The target is the MmyB-like transcription regulator ligand binding domain-containing protein from Cellulomonas oligotrophica.

Target sequence: MSRRPVYAVDRYWDVLATNALAAYVFGIEPGHNCLVTFFTDEGTARRYPFRDVAGPMMVAQFRAHAARYADDARFREIVEDLLDRSAEFRTLWDRHVVGVTPHVDLVYDHPSLGRLSFAPTVLTPADGADLRLFVYIPKAGTPTEQALRRIV

Starting nanobody, numbered sequentially along the chain: QVQLQESGGGLVQPGGSLRLSCSASGSISSFNLMGWYRQALGKQRELVANIISDGDTIYIDSVKGRFTISRDNAKNMVYLQMNSLKPEDTAVYFCNAFRRRGGNSASSETYWGQGTQVTVSS

Computed backbone of the complex, before any changes:
């Protein structure tokens, strides 16, 4: 029985696959884009109490991919869409965030499960370029694992 | 240093079943992630299914409910049971193994098999 939310994304942050737990906990569905959802979905402000860390980190990672694939129109389309729809994204994008923040725990305020804390692990099985699989391990010493067990 | 060898591909009619096997030349218990990918003619290789060291699995939507990935650490085997096969499942299927050493270390190892052809012919 799964005790870890898991999902996979491509270079654009498009969701390719999820396990049932990730779909339930994060509301993630294949075909959605994690970056766009983070900056444009009103509900995310209430769910990410430390978004001032998470937001810059996502933007920095996306900028690195966009620079690597400069001829790829989908990166440009995503940037243009977000610049139009999110002042927060615009501020971060214009700041040209420097440095890569090391692994940071995810704290997520779930509407029914309460505050969940995860230690993230990122796996890059397909040569690391175009596939990232996120595994969120319940943080030891928090009630997270127990809360997740009530779902299954 | 680990070699992966796929087997079990073949020609099958729509609605049929196949079981793919991936044999590893060494222990698979240390791999964080193993999986199956496929590449149809003229297309890029795509994820089909992954299995994590804790036994958790993920599948792309087009195979959910039809395909089942599993692993047997004692036999160093990973399997893909494919039921209700469709012509769009026709592809070369590749086994993949991934290991990340040292937690957040940049050191990682990726291994691919040579592939096995699955053809679903109407």
């Amino acid at each position: 029985m799964s005790r870890r939310p898991v999902y996979a994304v491509d270079r654009y942050w498009d969701v390719l696959a999820t396990n049932a737990l990730a779909a339930y906990v994060f509301g993630i569905e294949p075909g959605h884009n994690c970056l766009v959802t983070f900056f444009t979905d009103e509900g995310t402000a209430r769910r990410y109490p430390f978004r001032d860390v998470a937001g810059p980190m996502m933007v920095a990672q996306f900028r690195a991919h966009a620079a690597r694939y400069a001829d790829d129109a989908r990166f440009r389309e995503i940037v243009e869409d977000l610049l139009d729809r999110s002042a927060e994204f615009r501020t971060l994008w214009d700041r040209h965030v420097v440095g890569v923040t090391p692994h940071v725990d995810l704290v997520y305020d779930h509407p029914s499960l309460g505050r969940l804390s995860f230690a993230p692990t990122v796996l890059t099985p397909a040569d690391g370029a175009d596939l990232r699989l996120f595994v969120y391990i319940p943080k030891a010493g928090t009630p997270t694992e127990q809360a997740l067990r009530r779902i299954v | 240093q680990v070699q992966l060898q796929e087997s079990g591909g073949g020609l099958v009619q729509p609605g049929g079943s196949l079981r793919l096997s991936c044999s590893a030349s060494g222990s698979i218990s240390s791999f964080n992630l193993m999986g199956w990918y496929r590449q149809a003619l003229g297309k890029q290789r795509e994820l089909v299914a992954n299995i994590i060291s804790d036994g958790d699995t993920i599948y792309i939507d087009s195979v959910k409910g039809r395909f089942t990935i599993s692993r047997d650490n004692a036999k160093n085997m990973v399997y893909l049971q494919m039921n209700s096969l469709k012509p769009e499942d026709t592809a070369v299927y590749f086994c993949n193994a991934f290991r990340r050493r040292g937690g957040n270390s940049a050191s990682s190892e990726t291994y691919w098999g040579q592939g096995t052809q699955v053809t679903v012919s109407s």

Every structure and contact below is computed, and each ranking reflects how a structure prediction model scores the variant's interface; nothing here has been measured.

Trial 1 makes one substitution, F98L, in CDR3. In the parent sequence, F98 lies against the target's L123, T124 and P125. The variant ranks worse, so F98 stays. L98 still reaches the same three target residues, but contacts made by the binder's N50, I52 and D54 disappear. A likely reason is that leucine, smaller than phenylalanine and not aromatic, fills this nonpolar site less well.

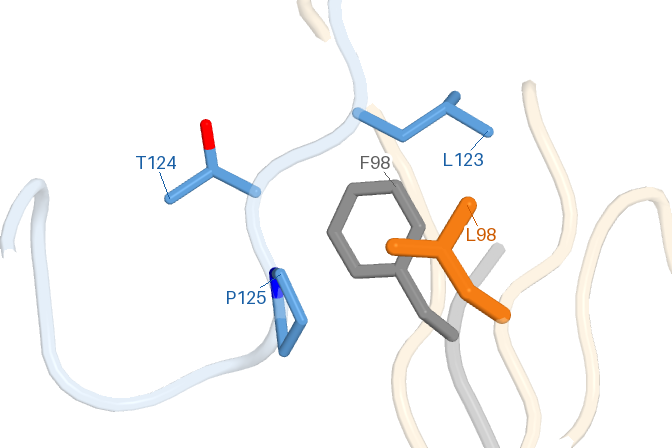
Close-up of F98L, with the old side chain in gray, the new one in orange and the target's L123, T124 and P125 in blue. In every panel, a dashed line is a polar contact in that particular model; some don't hold up in repeat predictions, and the text doesn't count them.

Trial 2 combines I52V in CDR2 with N104A in CDR3. I52 rests against the target's V6, while N104 has no steady contact with the target. By the score the variant is far inferior, and the parent sequence is kept. V52 loses V6 and only grazes the target's V135, the binder shifts its pose, and the contacts of N96 and W112 are lost. Valine's shorter side chain may reach V6 less well, though the pair cannot be separated here.

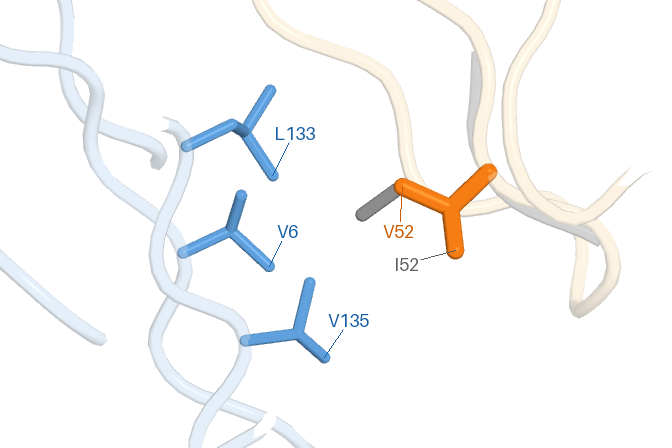
Close-up of I52V, with the target's V6, L133 and V135.

Trial 3 brings together L33I in CDR1, D56N in CDR2 and F98L. L33 sits against the target's L123, P125 and L133; D56 hydrogen-bonds to S2 of the target; F98 covers L123, T124 and P125. The triple variant ranks far worse and is dropped. The model no longer settles on a reliable arrangement, so there are no new contacts to interpret. Changing three contacting residues at once probably disturbs too much of the interface, and no single one can be blamed.

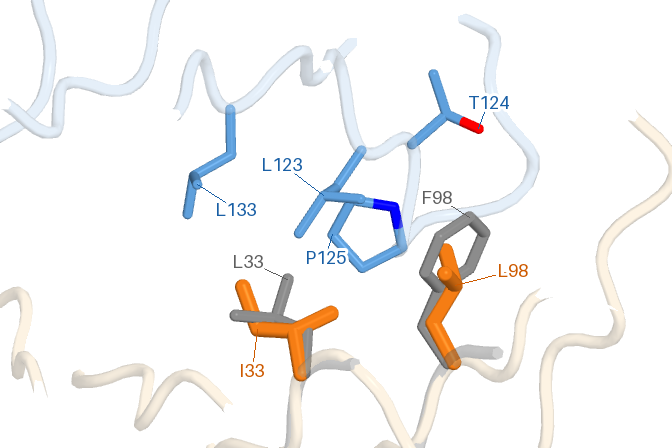
Close-up of F98L and L33I, with the variant laid onto the earlier design's pose and the target's L123, T124, P125 and L133 shown.

Trial 4 tests T110S, late in CDR3. T110 makes only slight contact with the target's T124, P125 and D127. The variant ranks better, and S110 is carried forward. The S110 side chain hydrogen-bonds to the backbone of P125, while N96 gives up its own bond to that backbone. Serine keeps threonine's hydroxyl but lacks its methyl group, and the smaller side chain may approach the target more easily.

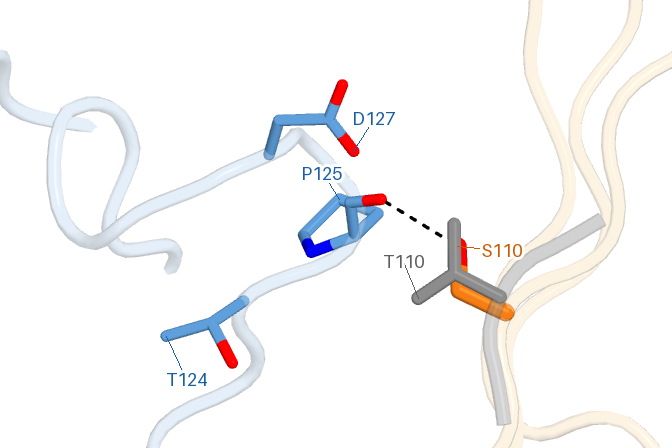
Close-up of T110S, with the target's T124, P125 and D127.

Trial 5 joins L33W, D54T and Y59N. L33 has the nonpolar contacts already described, D54 forms a salt bridge with the target's R4, and Y59 lightly touches A17. The result is far inferior by the score, and the parent sequence stands. The predicted complex loses its definition. Tryptophan is much bulkier than leucine, and threonine cannot supply aspartate's charge; either could contribute, but the trial does not say which matters.

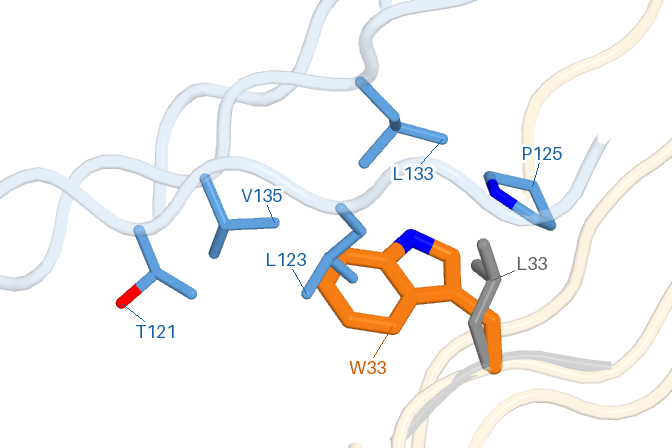
Close-up of L33W, with the variant laid onto the earlier design's pose and the target's T121, L123, P125, L133 and V135 shown.

Trial 6 pairs D54N in CDR2 with R100Q in CDR3. D54 holds its salt bridge with the target's R4, and the R100 side chain hydrogen-bonds to the backbone of V122. This variant ranks better, and both substitutions enter the parent sequence. N54 now bonds to the backbone of S2, and Q100 keeps the bond to V122. D56 and K64 gain hydrogen bonds to the backbones of R4 and T18. Both new side chains are neutral amides, which can still hydrogen-bond without a charge; their separate shares are unknown.

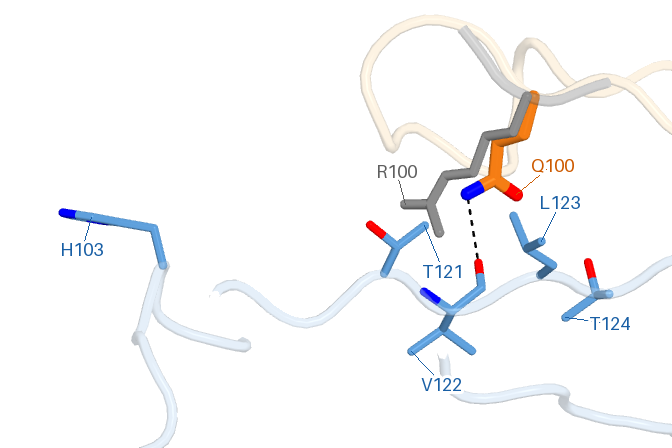
Close-up of R100Q, with the target's H103, T121, V122, L123 and T124.

Trial 7 combines L33W, I52L and T57Q. L33 and I52 make nonpolar contacts, I52 with the target's V6, and T57 just brushes N19. The variant ranks far worse, and none of the three is kept. Again no dependable pose emerges. The bulk of tryptophan is a plausible problem, but the two companions leave this unproven.

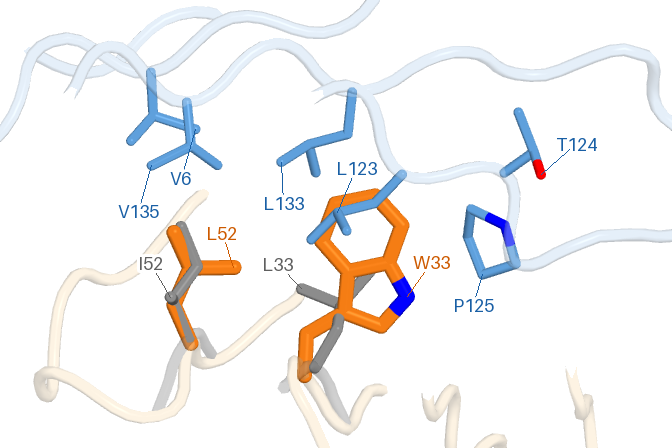
Close-up of L33W and I52L, with the variant laid onto the earlier design's pose and the target's V6, L123, T124, P125, L133 and V135 shown.

Trial 8 is a lone substitution, N32V, in CDR1. In the current parent sequence N32 has only marginal contact with the target's L123. Even so, the variant is far inferior by the score, and N32 remains. V32 touches L123 just as lightly, but the pose moves, D56 loses its bond to the backbone of R4, and I58 loses N19. Valine lacks asparagine's polar amide, yet the direct contacts do not explain so large a drop.

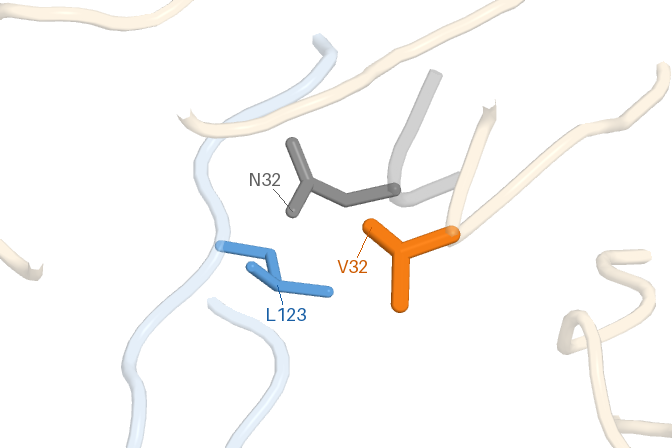
Close-up of N32V, with the target's L123.

Trial 9 groups L33M, I52E and D56W. L33 and I52 occupy nonpolar surroundings, and the D56 side chain hydrogen-bonds to the backbone of R4. The variant ranks far worse and is discarded, with no trustworthy pose to examine. Placing a charged glutamate where isoleucine meets the target's V6 is an unfavorable exchange in principle, though the other two changes may share the damage.

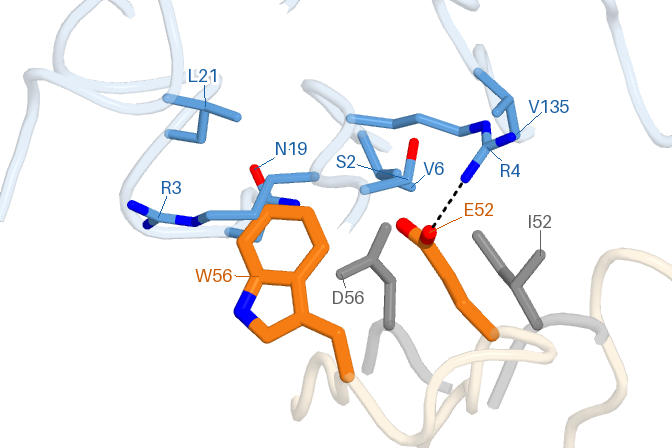
Close-up of D56W and I52E, with the target's S2, R3, R4, V6, N19, L21 and V135.

Trial 10 applies N54D, F98M and S108N. N54 bonds to the backbone of S2, F98 covers L123, T124 and P125, and S108 has no steady contact with the target. The variant is superior by the score, and all three substitutions are carried forward, returning position 54 to aspartate. M98 keeps all three of F98's contacts. N108 lies against L123 and hydrogen-bonds to T124, both side chain and backbone, whereas D54 only skims S2, R3 and R4. Asparagine's amide suits polar T124, but the gain belongs to the combination.

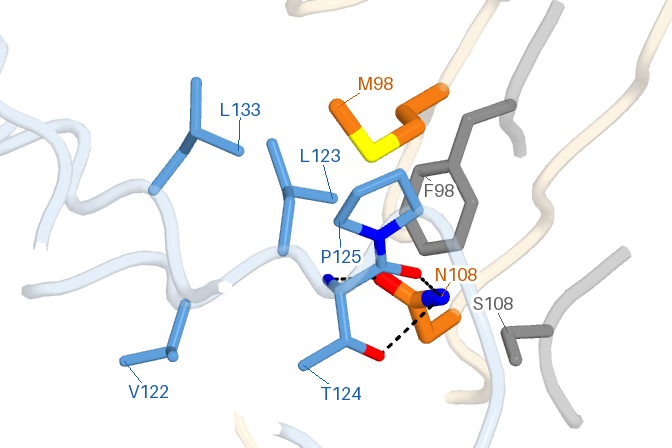
Close-up of F98M and S108N, with the target's V122, L123, T124, P125 and L133.

Trial 11 makes N108Q and S110G together. N108 has the contacts just described, and S110 touches P125 and hydrogen-bonds to its backbone. The variant ranks about level, so the parent sequence is retained. Q108 keeps its hold on L123 and T124 and adds a bond to the backbone of V122, while G110 has no steady contact. Glutamine carries the same amide as asparagine, which may offset what glycine, lacking a side chain, gives up.

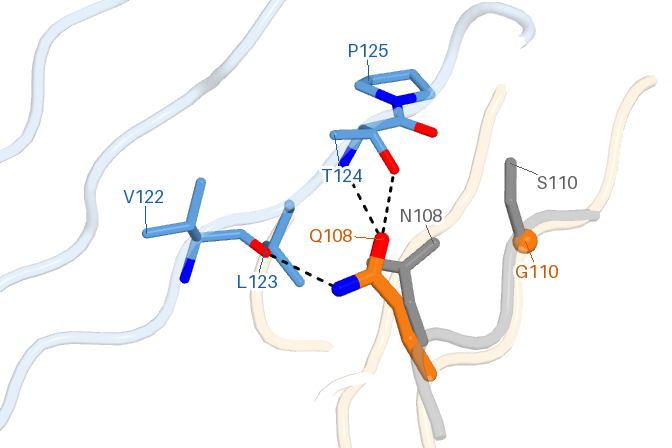
Close-up of N108Q and S110G, with the target's V122, L123, T124 and P125.

Trial 12 tries S110K, replacing the same P125-bonding serine. By the score it is practically equal to the parent sequence, which stays in place. K110 forms a salt bridge with the target's D127, bonds to the backbone of T124 and stays against P125. Meanwhile N108 loses its hydrogen bonds to T124, and Q100 its bond to V122. The new charge pairing is probably offset by those losses.

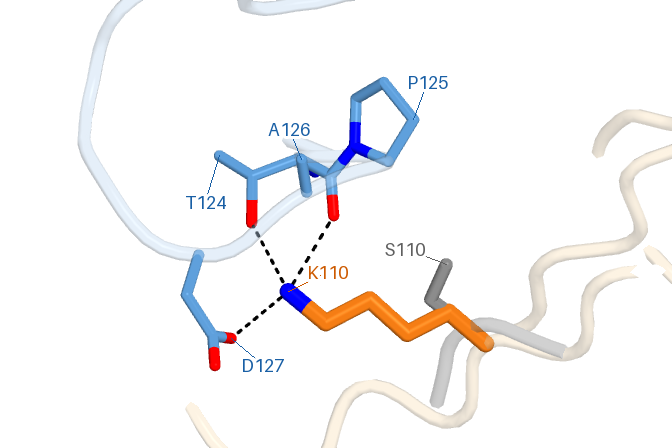
Close-up of S110K, with the target's T124, P125, A126 and D127.

Trial 13 changes D54G. D54 makes only light contact with S2, R3 and R4. The variant ranks roughly the same, and D54 is retained. G54 touches only S2, while I52 gains contacts with R4 and V135, and D56 exchanges a bond to N19 for one to the backbone of R4. With so little contact from D54 to begin with, its removal probably costs little.

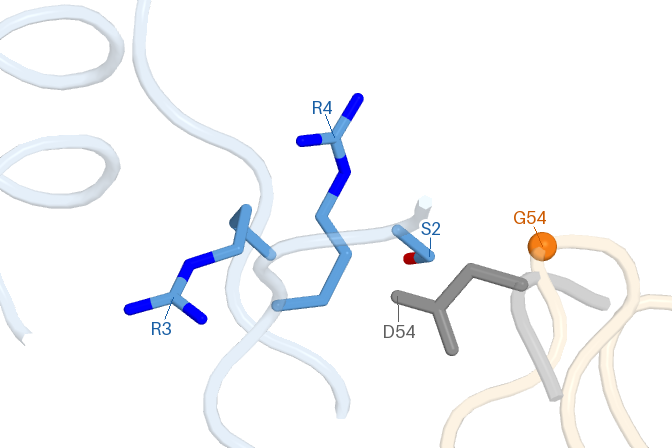
Close-up of D54G, with the target's S2, R3 and R4.

Trial 14 couples N32Q with N108S. N32 now rests against L123, and N108 contacts L123 and T124. The score barely separates the variant from the parent sequence, which is kept. Q32 lightly touches T121, L123 and I137; S108 preserves every contact of N108. Both replacements remain polar, which may be why they are tolerated together.

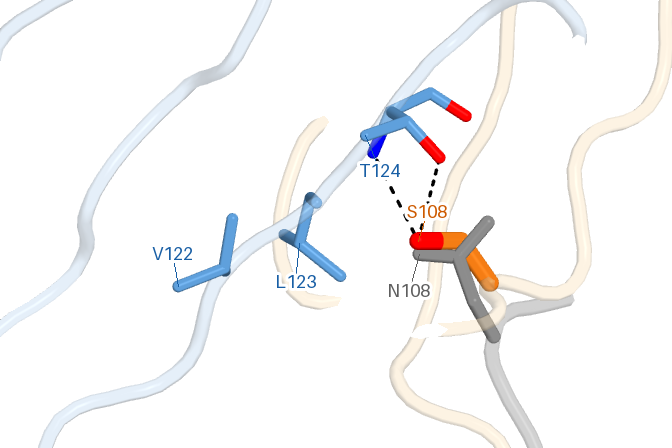
Close-up of N108S, with the target's V122, L123 and T124.

Trial 15 unites S53W, M98I and N104L. S53 grazes R4, M98 lies against L123, T124 and P125, and N104 has no steady contact. The variant ranks worse, and the parent sequence is unchanged. W53 reaches V135 and I137, and L104 reaches H103, but I98 loses L123, and I52 loses V6. The added nonpolar contacts evidently do not compensate; isoleucine, branched and stiffer than methionine, may fit less well at 98.

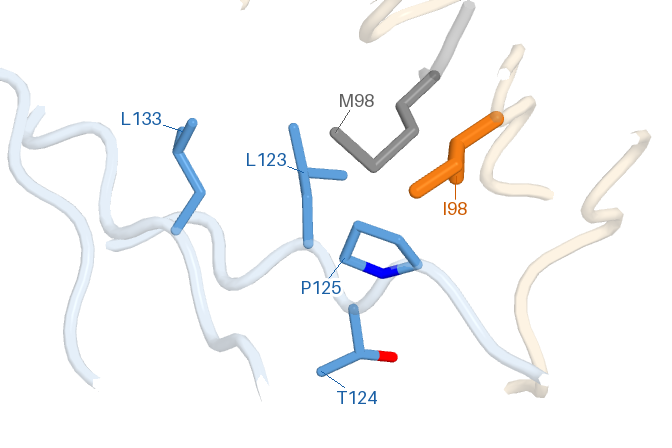
Close-up of M98I, with the target's L123, T124, P125 and L133.

Trial 16 introduces D56P, I58T and R99Y. D56 contacts and hydrogen-bonds to N19, I58 covers V6, A17, T18 and N19, and R99 slightly touches L123. The variant is far inferior by the score and is rejected, its pose no longer reliable. Proline cannot replace aspartate's side-chain hydrogen bond, and threonine is smaller and more polar than isoleucine, but the three effects cannot be divided.

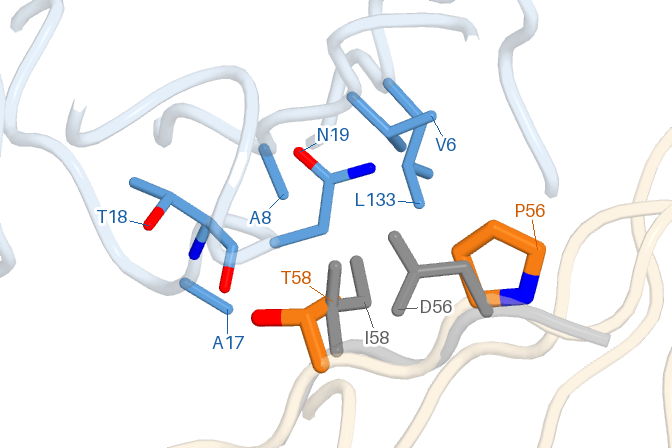
Close-up of I58T and D56P, with the variant laid onto the earlier design's pose and the target's V6, A8, A17, T18, N19 and L133 shown.

The overall best is the sequence adopted in trial 10, which differs from the start by F98M, R100Q, S108N and T110S and ranks far better than it.

Final sequence: QVQLQESGGGLVQPGGSLRLSCSASGSISSFNLMGWYRQALGKQRELVANIISDGDTIYIDSVKGRFTISRDNAKNMVYLQMNSLKPEDTAVYFCNAMRQRGGNSASNESYWGQGTQVTVSS

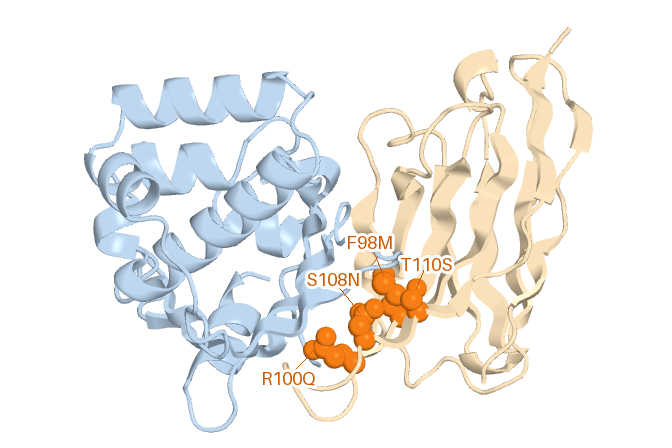
The whole final complex, with the target in pale blue, the binder in pale orange and the side chains that differ from the start as orange spheres.

For this target, the predictions favor a nonpolar core with polar side chains around it. Position 98 wants a large nonpolar residue against L123, T124 and P125: phenylalanine and methionine serve, leucine alone ranks worse, and isoleucine falls short in company. Leucine at 33 and isoleucine at 52 and 58 are best left alone, since every variant that alters them ranks far worse, though always with other changes present. Aspartate at 56 deserves the same caution for the same reason.

Position 32 favors a polar amide: valine alone is strongly disfavored, while glutamine is tolerated alongside N108S. Glutamine at 100 can bond to the backbone of V122, but its benefit is not separated from that of D54N. At 108, asparagine, glutamine and serine all reach T124 and score similarly in the combinations tried. At 110, serine improves on threonine, and lysine matches serine. Position 54 is forgiving of aspartate, asparagine and glycine, so its salt bridge with R4 seems dispensable. What to avoid is changing several core contacts together, or counting new contacts as gains when established ones are lost.